# A nanobody against an AraC family transcriptional regulator

The target is an AraC family transcriptional regulator from Alkalimarinus, possibly a single domain of it.

Target sequence: MALDLTFVATKIQLVWREKPETVCCSLSQMAAELKMSRRTLQRKLKEENTCYLSLQDSARLDLTICFLAAGKSVEEISDALGFADRRCFTRAFKRWTGNSPRAYIKQL

Starting nanobody, numbered sequentially along the chain: QVQLQESGGGLVQAGGSLRLSCVASGRTSIRHFYVWFRQAPGKERKFVAAISSGFTEYAESVKGRFTISRDNAKNTVHLQMNSLKPEDTAVYYCHSRYGYDVNHYWGKGTQVTVSS

Computed backbone of the complex, before any changes:
Amino acid sequence: MALDLTFVATKIQLVWREKPETVCCSLSQMAAELKMSRRTLQRKLKEENTCYLSLQDSARLDLTICFLAAGKSVEEISDALGFADRRCFTRAFKRWTGNSPRAYIKQL
Amino acid sequence: QVQLQESGGGLVQAGGSLRLSCVASGRTSIRHFYVWFRQAPGKERKFVAAISSGFTEYAESVKGRFTISRDNAKNTVHLQMNSLKPEDTAVYYCHSRYGYDVNHYWGKGTQVTVSS
């Protein structure tokens, strides 16, 4: 896997790999972590043809799949990923994968 | 379609190490998700470790002793198992999914036996 550290998207992904609990951080919090303004981070992401929400949803899905395989409950995952409740998480997971978390788990 | 083949199992003394491999053949995707499970005789299949594109997760009983990794160029996932204990004795199964669809695949398993 090649990492191009000139891209801020890559820097964000590295922060999340190092500290998965920060996946739920807001754009403003991530900008502070990277020592830049929210506006600058948002602009750089746009120049890279992406946005923070898109990156965050991809990371949330990747982490969710690992947690589901590990047997974590929907509630535990929802809390860890910063969703308001398990219904919000379930709706997001179905949007991302086309399946409920329960249907996804049955195939493990 | 995808086929999974586990290898690297065997008999080892407690405190020893083994490295399991799981090779996926058929088709490739840069967003593979792999899970190792294990099943001891007469017991339910249990989670060991998982790896997605950006994250890893481990069962509490193996943290610090086992390391999951992958080589996307070879469509291979590895499980490095150090400081093995008799409790680690099981058949180890590789499970994989492509992208975000529900299609899933299992290997036939590889036996790991840890003697005292």

Nothing here is measured in a lab: every structure and every outcome is a computed prediction.

## The binder's loops along the target's Asp62 helix

Round 1 changes the binder's phenylalanine 33 and serine 53, both to tyrosine. Phe33, in CDR1, rests on target Ile65 and Cys66, while Ser53, in CDR2, hydrogen-bonds to target Asp62. Predicted affinity falls steeply, so the starting design remains the current lead. No reliable binding pose emerges. Both side chains grow, and crowding is one possible cause.

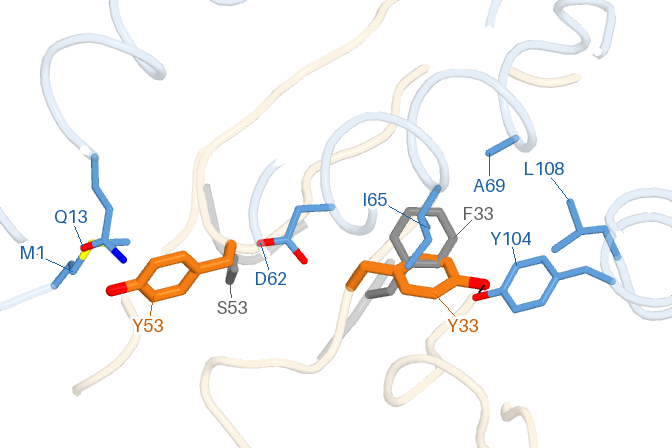
Phenylalanine 33 and serine 53 to tyrosine near target Asp62, Ile65 and Tyr104, with old side chains gray, new ones orange and target residues blue. Here and below, any dashes link polar atoms that lie close in one sampled model; a bond that most other predictions lack is treated as absent in the text.

Round 2 takes histidine 95 to phenylalanine and tyrosine 100 to asparagine, both in CDR3. His95 touches target Leu108, and Tyr100 covers target Leu61, Ile65 and Thr97. The variant comes out far behind in the prediction, with its placement uncertain. A small amide may be a poor cover for that largely nonpolar patch, though either mutation could be responsible.

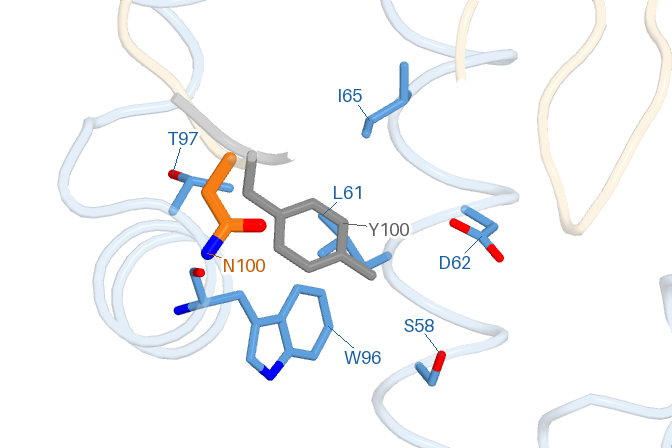
Tyrosine 100 to asparagine, overlaid on the earlier pose, near target Leu61, Ile65 and Thr97.

Round 3 pairs phenylalanine 33 to tryptophan with serine 53 to alanine, replacing the ring on target Ile65 and Cys66 and the hydroxyl bonded to target Asp62. The result is a large fall in predicted affinity and no dependable pose. Alanine cannot make that side-chain hydrogen bond, which may add to any cost of the larger ring.

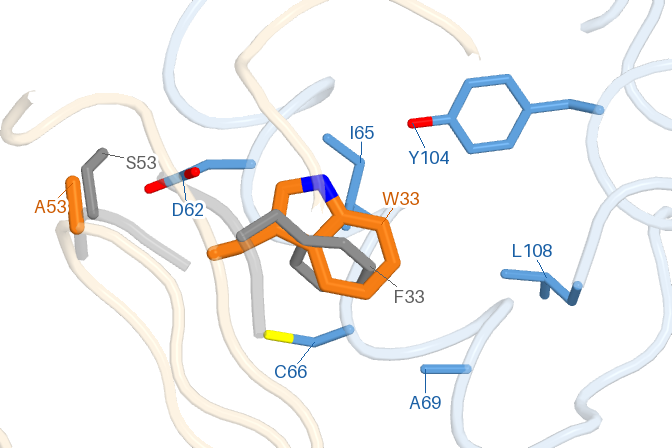
Phenylalanine 33 to tryptophan and serine 53 to alanine, near target Asp62, Ile65 and Cys66.

In round 4, serine 52 goes to arginine and phenylalanine 55 to tyrosine, both in CDR2. Ser52 hydrogen-bonds to the backbone of target Asp62. Phe55 lies among target Trp16, Pro20, Val23, Ala59, Asp62 and Leu63. The prediction puts this pair far behind and cannot place it with confidence. Arginine could in principle pair with Asp62, but may not fit where serine sits.

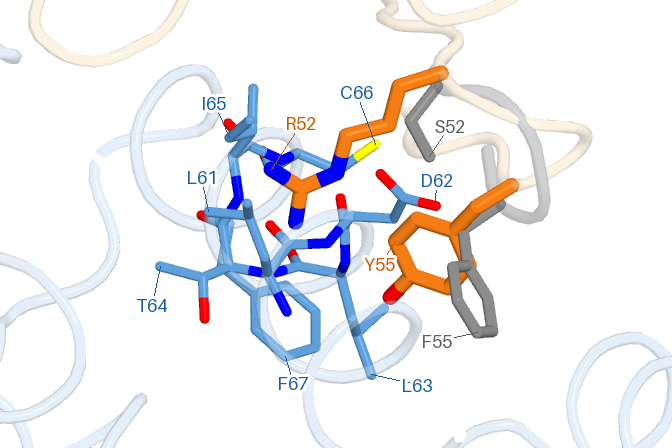
Serine 52 to arginine and phenylalanine 55 to tyrosine, overlaid on the earlier pose, near target Asp62 and Leu63.

## CDR1 and CDR2, from target Ser58 to Cys66

Round 5 changes arginine 31 to asparagine and glycine 54 to histidine. Arg31, in CDR1, hydrogen-bonds to target Ser58, and Gly54, in CDR2, only grazes target Arg17 and Asp62. Predicted affinity falls. Asn31 finds no lasting partner, while His54 takes over the bond to Ser58 and meets target Gln13, Trp16 and Ala59. The binder shifts, gaining some contacts but losing Ser53's bond to Asp62 and Val35's contact with target Ala69. Making room for histidine may cost more than it brings.

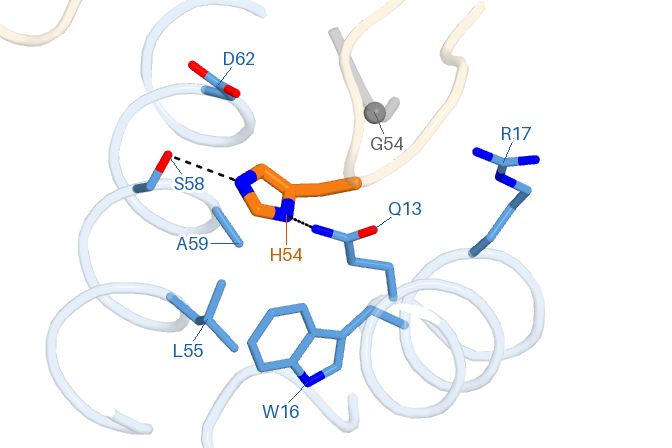
Glycine 54 to histidine, near target Gln13, Trp16, Ser58 and Ala59.

Round 6 combines phenylalanine 33 to tryptophan with histidine 104 to tyrosine. The old ring at 33 rests on target Ile65 and Cys66, and His104, in CDR3, on target Gln107. This variant comes out behind in the prediction. Trp33 keeps Ile65, leaves Cys66, reaches target Ala69 and hydrogen-bonds to target Tyr104, while the binder's new tyrosine stays on Gln107. These contacts do not explain the loss. They do show that tryptophan can be accommodated, suggesting that Ala53 contributes to the larger fall in round 3.

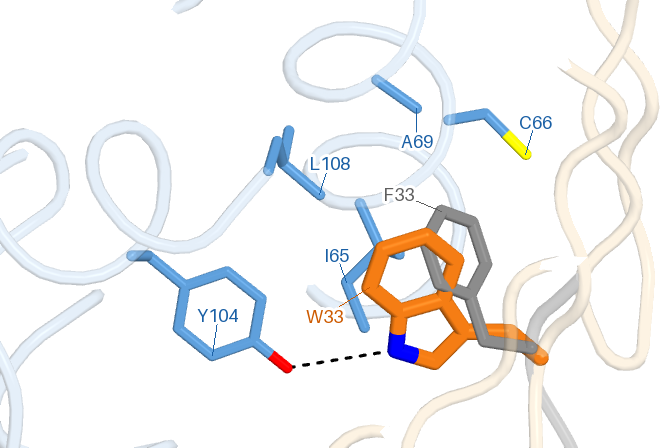
Phenylalanine 33 to tryptophan, near target Ile65, Ala69 and Tyr104.

Round 7 takes phenylalanine 33 to leucine and phenylalanine 55 to glycine, removing the rings on target Ile65 and beside target Trp16 and Leu63. Predicted affinity drops sharply, and the model settles on no pose. Lost nonpolar surface is a likely cause, particularly as glycine has no side chain.

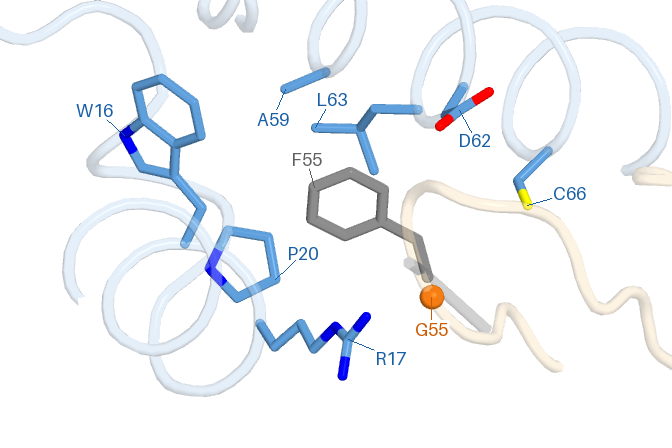
Phenylalanine 55 to glycine, overlaid on the earlier pose, near target Trp16, Pro20 and Leu63.

Round 8 changes serine 52 to histidine and glycine 54 to tyrosine. The serine bonds to the backbone of target Asp62, which the glycine only brushes. The pair lands far behind in the prediction, without a trustworthy pose. Two rings may be too much for a turn so close to the helix.

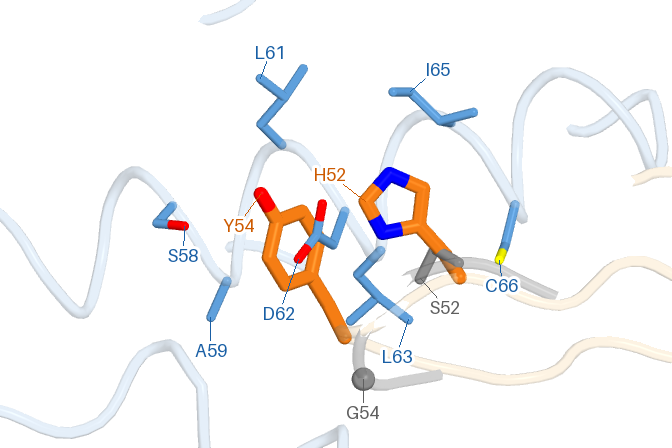
Serine 52 to histidine and glycine 54 to tyrosine, overlaid on the earlier pose, near target Ala59, Asp62 and Cys66.

In round 9, serine 52 becomes glycine and serine 53 becomes lysine. Both serines hydrogen-bond to target Asp62. Predicted affinity falls a long way, and the placement is unresolved. A positive charge near the aspartate apparently cannot make up for two short, well-placed hydroxyls.

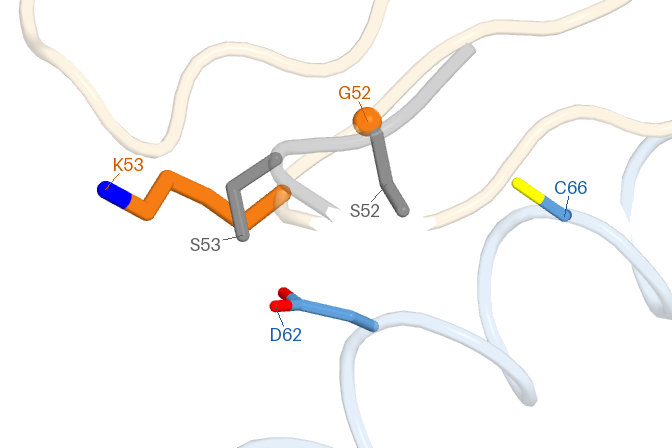
Serine 52 to glycine and serine 53 to lysine, overlaid on the earlier pose, near target Asp62 and Cys66.

Round 10 takes serine 53 to aspartate and phenylalanine 55 to asparagine, altering a hydrogen-bond partner of target Asp62 and the ring beside target Leu63. The design comes out far behind in the prediction and has no convincing pose. Asp53 would probably repel Asp62, and Asn55 would bring a polar group to a mostly greasy site.

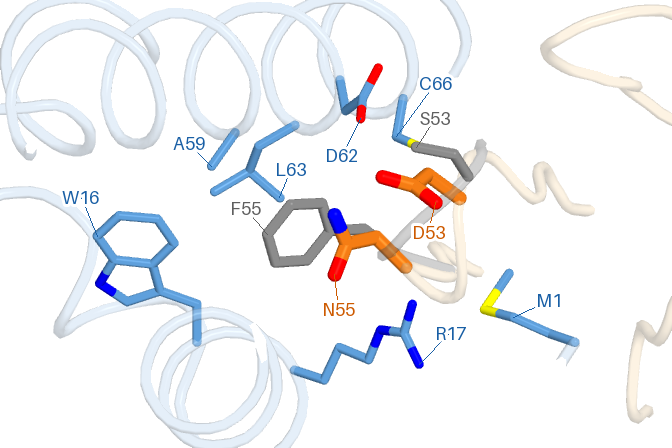
Serine 53 to aspartate and phenylalanine 55 to asparagine, overlaid on the earlier pose, near target Trp16, Asp62 and Leu63.

## CDR2 and CDR3, between target Asp62 and Tyr104

Round 11 changes phenylalanine 55 to isoleucine and glycine 99 to lysine. Phe55 spans the patch from target Trp16 to Leu63, while Gly99, in CDR3, has no consistent contact. Predicted affinity rises, and this variant becomes the current lead, carrying both mutations forward.

Ile55 covers less ground, touching target Arg17, Asp62 and Leu63. Lys99 forms a salt bridge with Asp62, lies along target Ile65 and hydrogen-bonds through its backbone to target Tyr104. Ser52 now bonds to the Asp62 side chain in place of Ser53, and Phe33 trades target Cys66 for Tyr104. Lysine plausibly helps by supplying both a charge and a long carbon chain, but its share cannot be separated from isoleucine's.

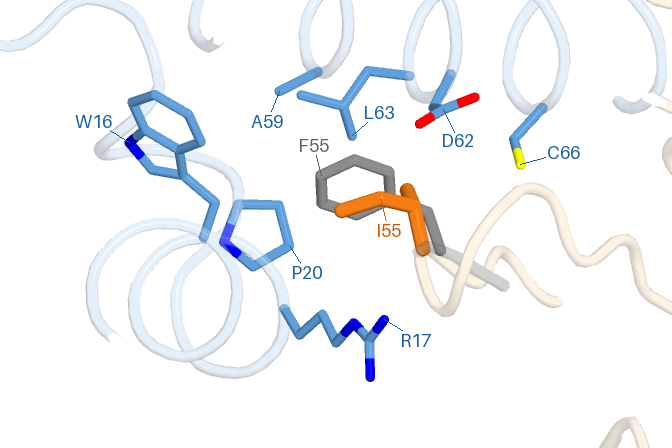
Phenylalanine 55 to isoleucine, near target Trp16, Arg17, Asp62 and Leu63.

Round 12 takes serine 52 to aspartate and arginine 97 to lysine. Ser52 bonds to target Asp62, and Arg97, in CDR3, lies against target Tyr104 and bonds to its backbone. Against the current lead, predicted affinity falls heavily, with no credible pose. Two facing carboxylates are a likely problem, and lysine lacks arginine's flat hydrogen-bonding head.

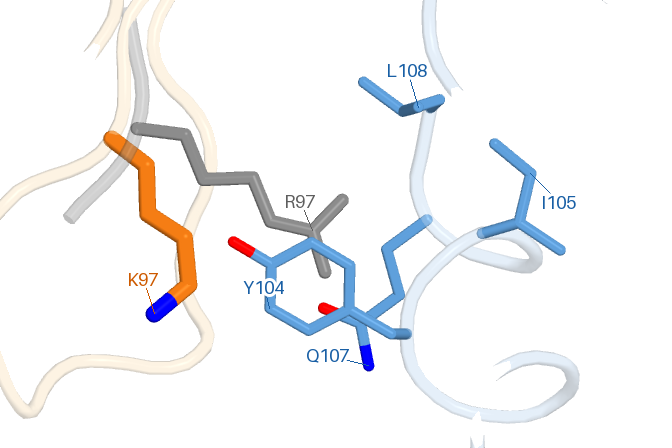
Arginine 97 to lysine, overlaid on the earlier pose, near target Tyr104, Gln107 and Leu108.

Round 13 changes arginine 97 to tyrosine and valine 102 to isoleucine. Both CDR3 residues touch target Tyr104 in the current lead. The variant finishes far behind in the prediction. Tyr97 meets target Ile65 and Tyr104, and Ile102 adds target Asn99. Binder Ser53 and Lys99 gain hydrogen bonds, but Arg97's bond to the target backbone is gone and Phe33 leaves Tyr104. Those losses may outweigh the additions.

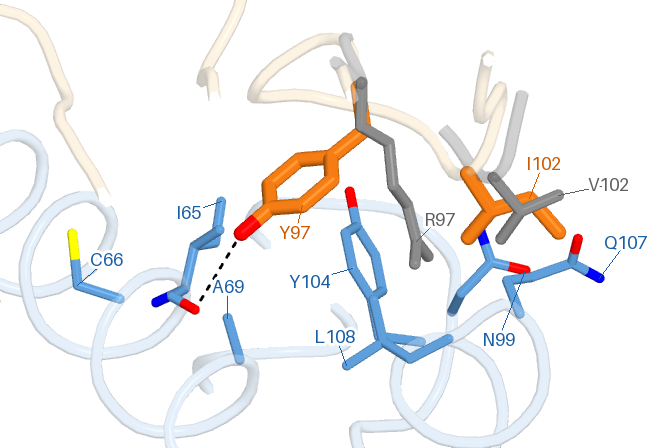
Arginine 97 to tyrosine and valine 102 to isoleucine, near target Ile65, Asn99 and Tyr104.

In round 14, serine 52 goes to lysine and tyrosine 98 to valine. Ser52 bonds to target Asp62, whereas Tyr98, in CDR3, only skims target Tyr104. A steep fall in predicted affinity follows, and the pose is uncertain. Larger, smaller, acidic and basic replacements at 52 have all fared badly, suggesting that serine's size and hydroxyl both matter, although each came with a second mutation.

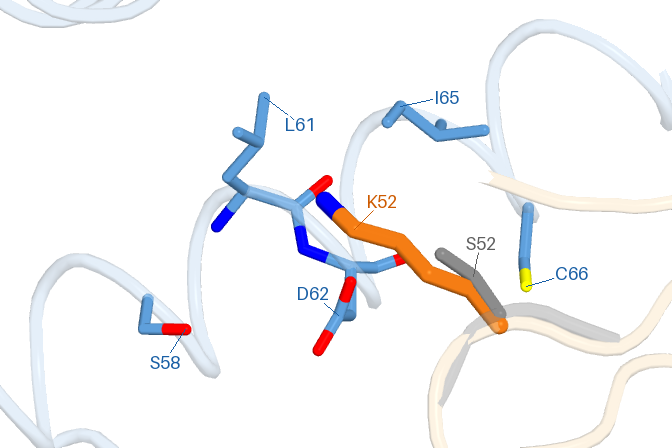
Serine 52 to lysine, overlaid on the earlier pose, near target Leu61, Asp62 and Ile65.

## Around target Ala69, Leu108 and Arg17

Round 15 changes valine 35 to aspartate and glutamate 57 to tyrosine. Val35, in CDR1, touches target Ala69, and Glu57, in CDR2, lies on target Cys66 and Phe67. The prediction places the pair far behind. Tyr57 keeps those neighbors and adds target Ala70, but Asp35 hardly reaches Ala69. Despite some new packing elsewhere, Phe33 loses target Tyr104 and Arg97 loses its bond to that residue's backbone. A charge beside a nonpolar surface may unsettle the fit.

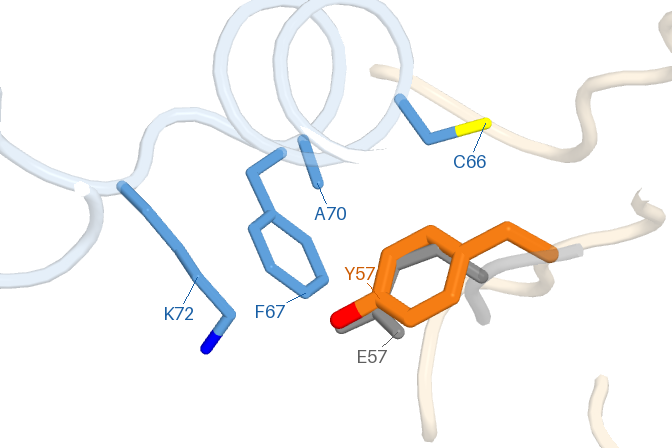
Glutamate 57 to tyrosine, near target Cys66, Phe67 and Ala70.

Round 16 takes valine 102 to leucine and histidine 104 to glycine. Val102 touches target Tyr104, while His104 rests on target Gln107 and bonds to its backbone. This design comes out ahead in the prediction, and both mutations pass into the current lead.

Leu102 touches target Asn99 as well as Tyr104. Gly104 makes no lasting contact, yet Phe33 and Arg97 both gain target Leu108. Removing the histidine may let the target's C-terminal end settle closer. Ile102 also reaches Asn99 in round 13, so that contact alone does not ensure a gain.

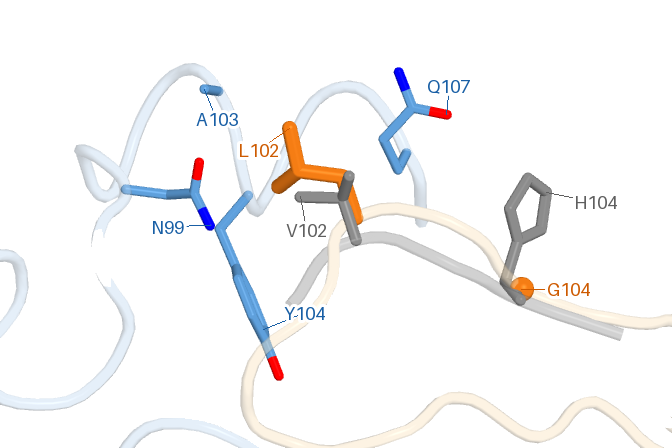
Valine 102 to leucine and histidine 104 to glycine, near target Asn99, Tyr104 and Gln107.

Round 17 changes serine 53 to leucine and glycine 54 to serine. In the current lead, the Ser53 backbone bonds to target Arg17, which Gly54 just brushes. Predicted affinity falls markedly. Leu53 scarcely meets target Asp62, while Ser54 bonds to it and touches target Gln13. The Lys99 salt bridge disappears, and Phe33 moves from target Tyr104 and Leu108 to Cys66. The altered turn may disturb contacts worth more than its new bond.

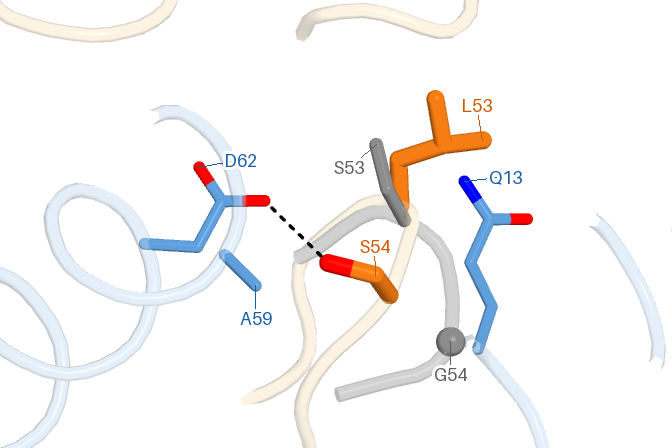
Serine 53 to leucine and glycine 54 to serine, with the old binder overlaid on the new pose, near target Gln13, Ala59 and Asp62.

Round 18 takes phenylalanine 33 to proline and histidine 95 to serine. Phe33 sits among target Ile65, Tyr104 and Leu108, while His95 lightly touches target Gln107 and Leu108. The variant comes out far behind in the prediction, with no reliable pose. Proline removes the aromatic ring and constrains the backbone, either of which could hurt.

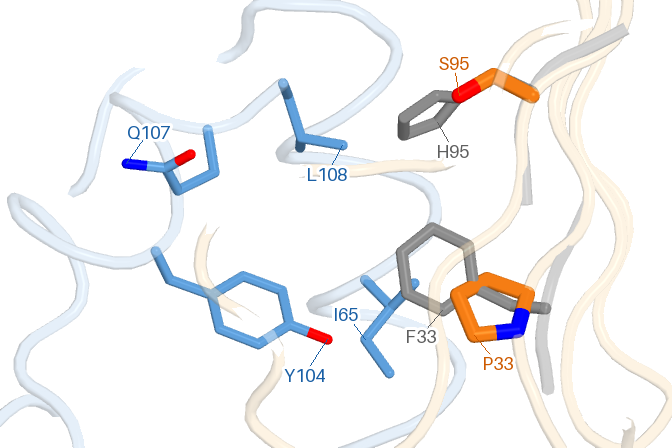
Phenylalanine 33 to proline and histidine 95 to serine, overlaid on the earlier pose, near target Ile65, Tyr104 and Leu108.

## The interface as a whole

The best design is the one from round 16, carrying Ile55, Lys99, Leu102 and Gly104. It comes out far ahead of the start in the prediction, with a confidently modelled interface.

Final sequence: QVQLQESGGGLVQAGGSLRLSCVASGRTSIRHFYVWFRQAPGKERKFVAAISSGITEYAESVKGRFTISRDNAKNTVHLQMNSLKPEDTAVYYCHSRYKYDLNGYWGKGTQVTVSS

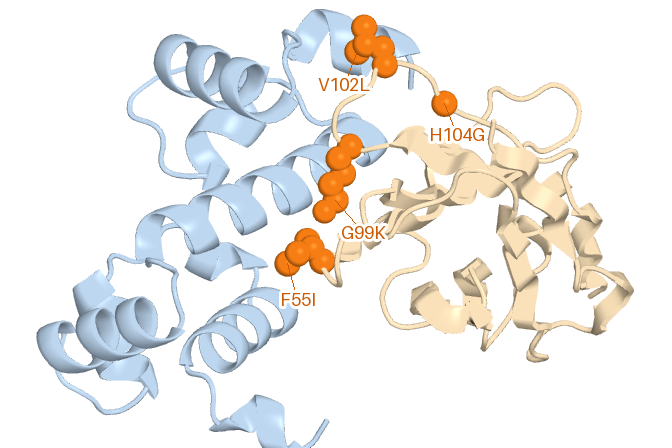
The whole final complex, with the target pale blue, the binder pale orange and side chains that differ from the start as orange spheres.

Because the mutations come in pairs, preferences at single positions remain inferences. Around target Asp62, the predictions favor a small hydroxyl at binder position 52, a long positive side chain at 99, and a compact turn of Ser53 and Gly54. Position 55 suits a nonpolar residue, such as isoleucine, against target Leu63.

Around target Tyr104, they favor phenylalanine at 33, also covering target Ile65 and Leu108, and arginine at 97 to bond with the target backbone. Leucine at 102 does well together with glycine at 104. Binder Tyr100 covers target Leu61 and Trp96, while Val35, Phe47, Ala50 and Glu57 line the helix from target Cys66 to Ala70.

The predictions disfavor bulk at binder positions 52 to 54, acids facing Asp62 or Ala69, and small or polar replacements at 55. They also disfavor new contacts that come at the expense of the hold on target Asp62 and Tyr104.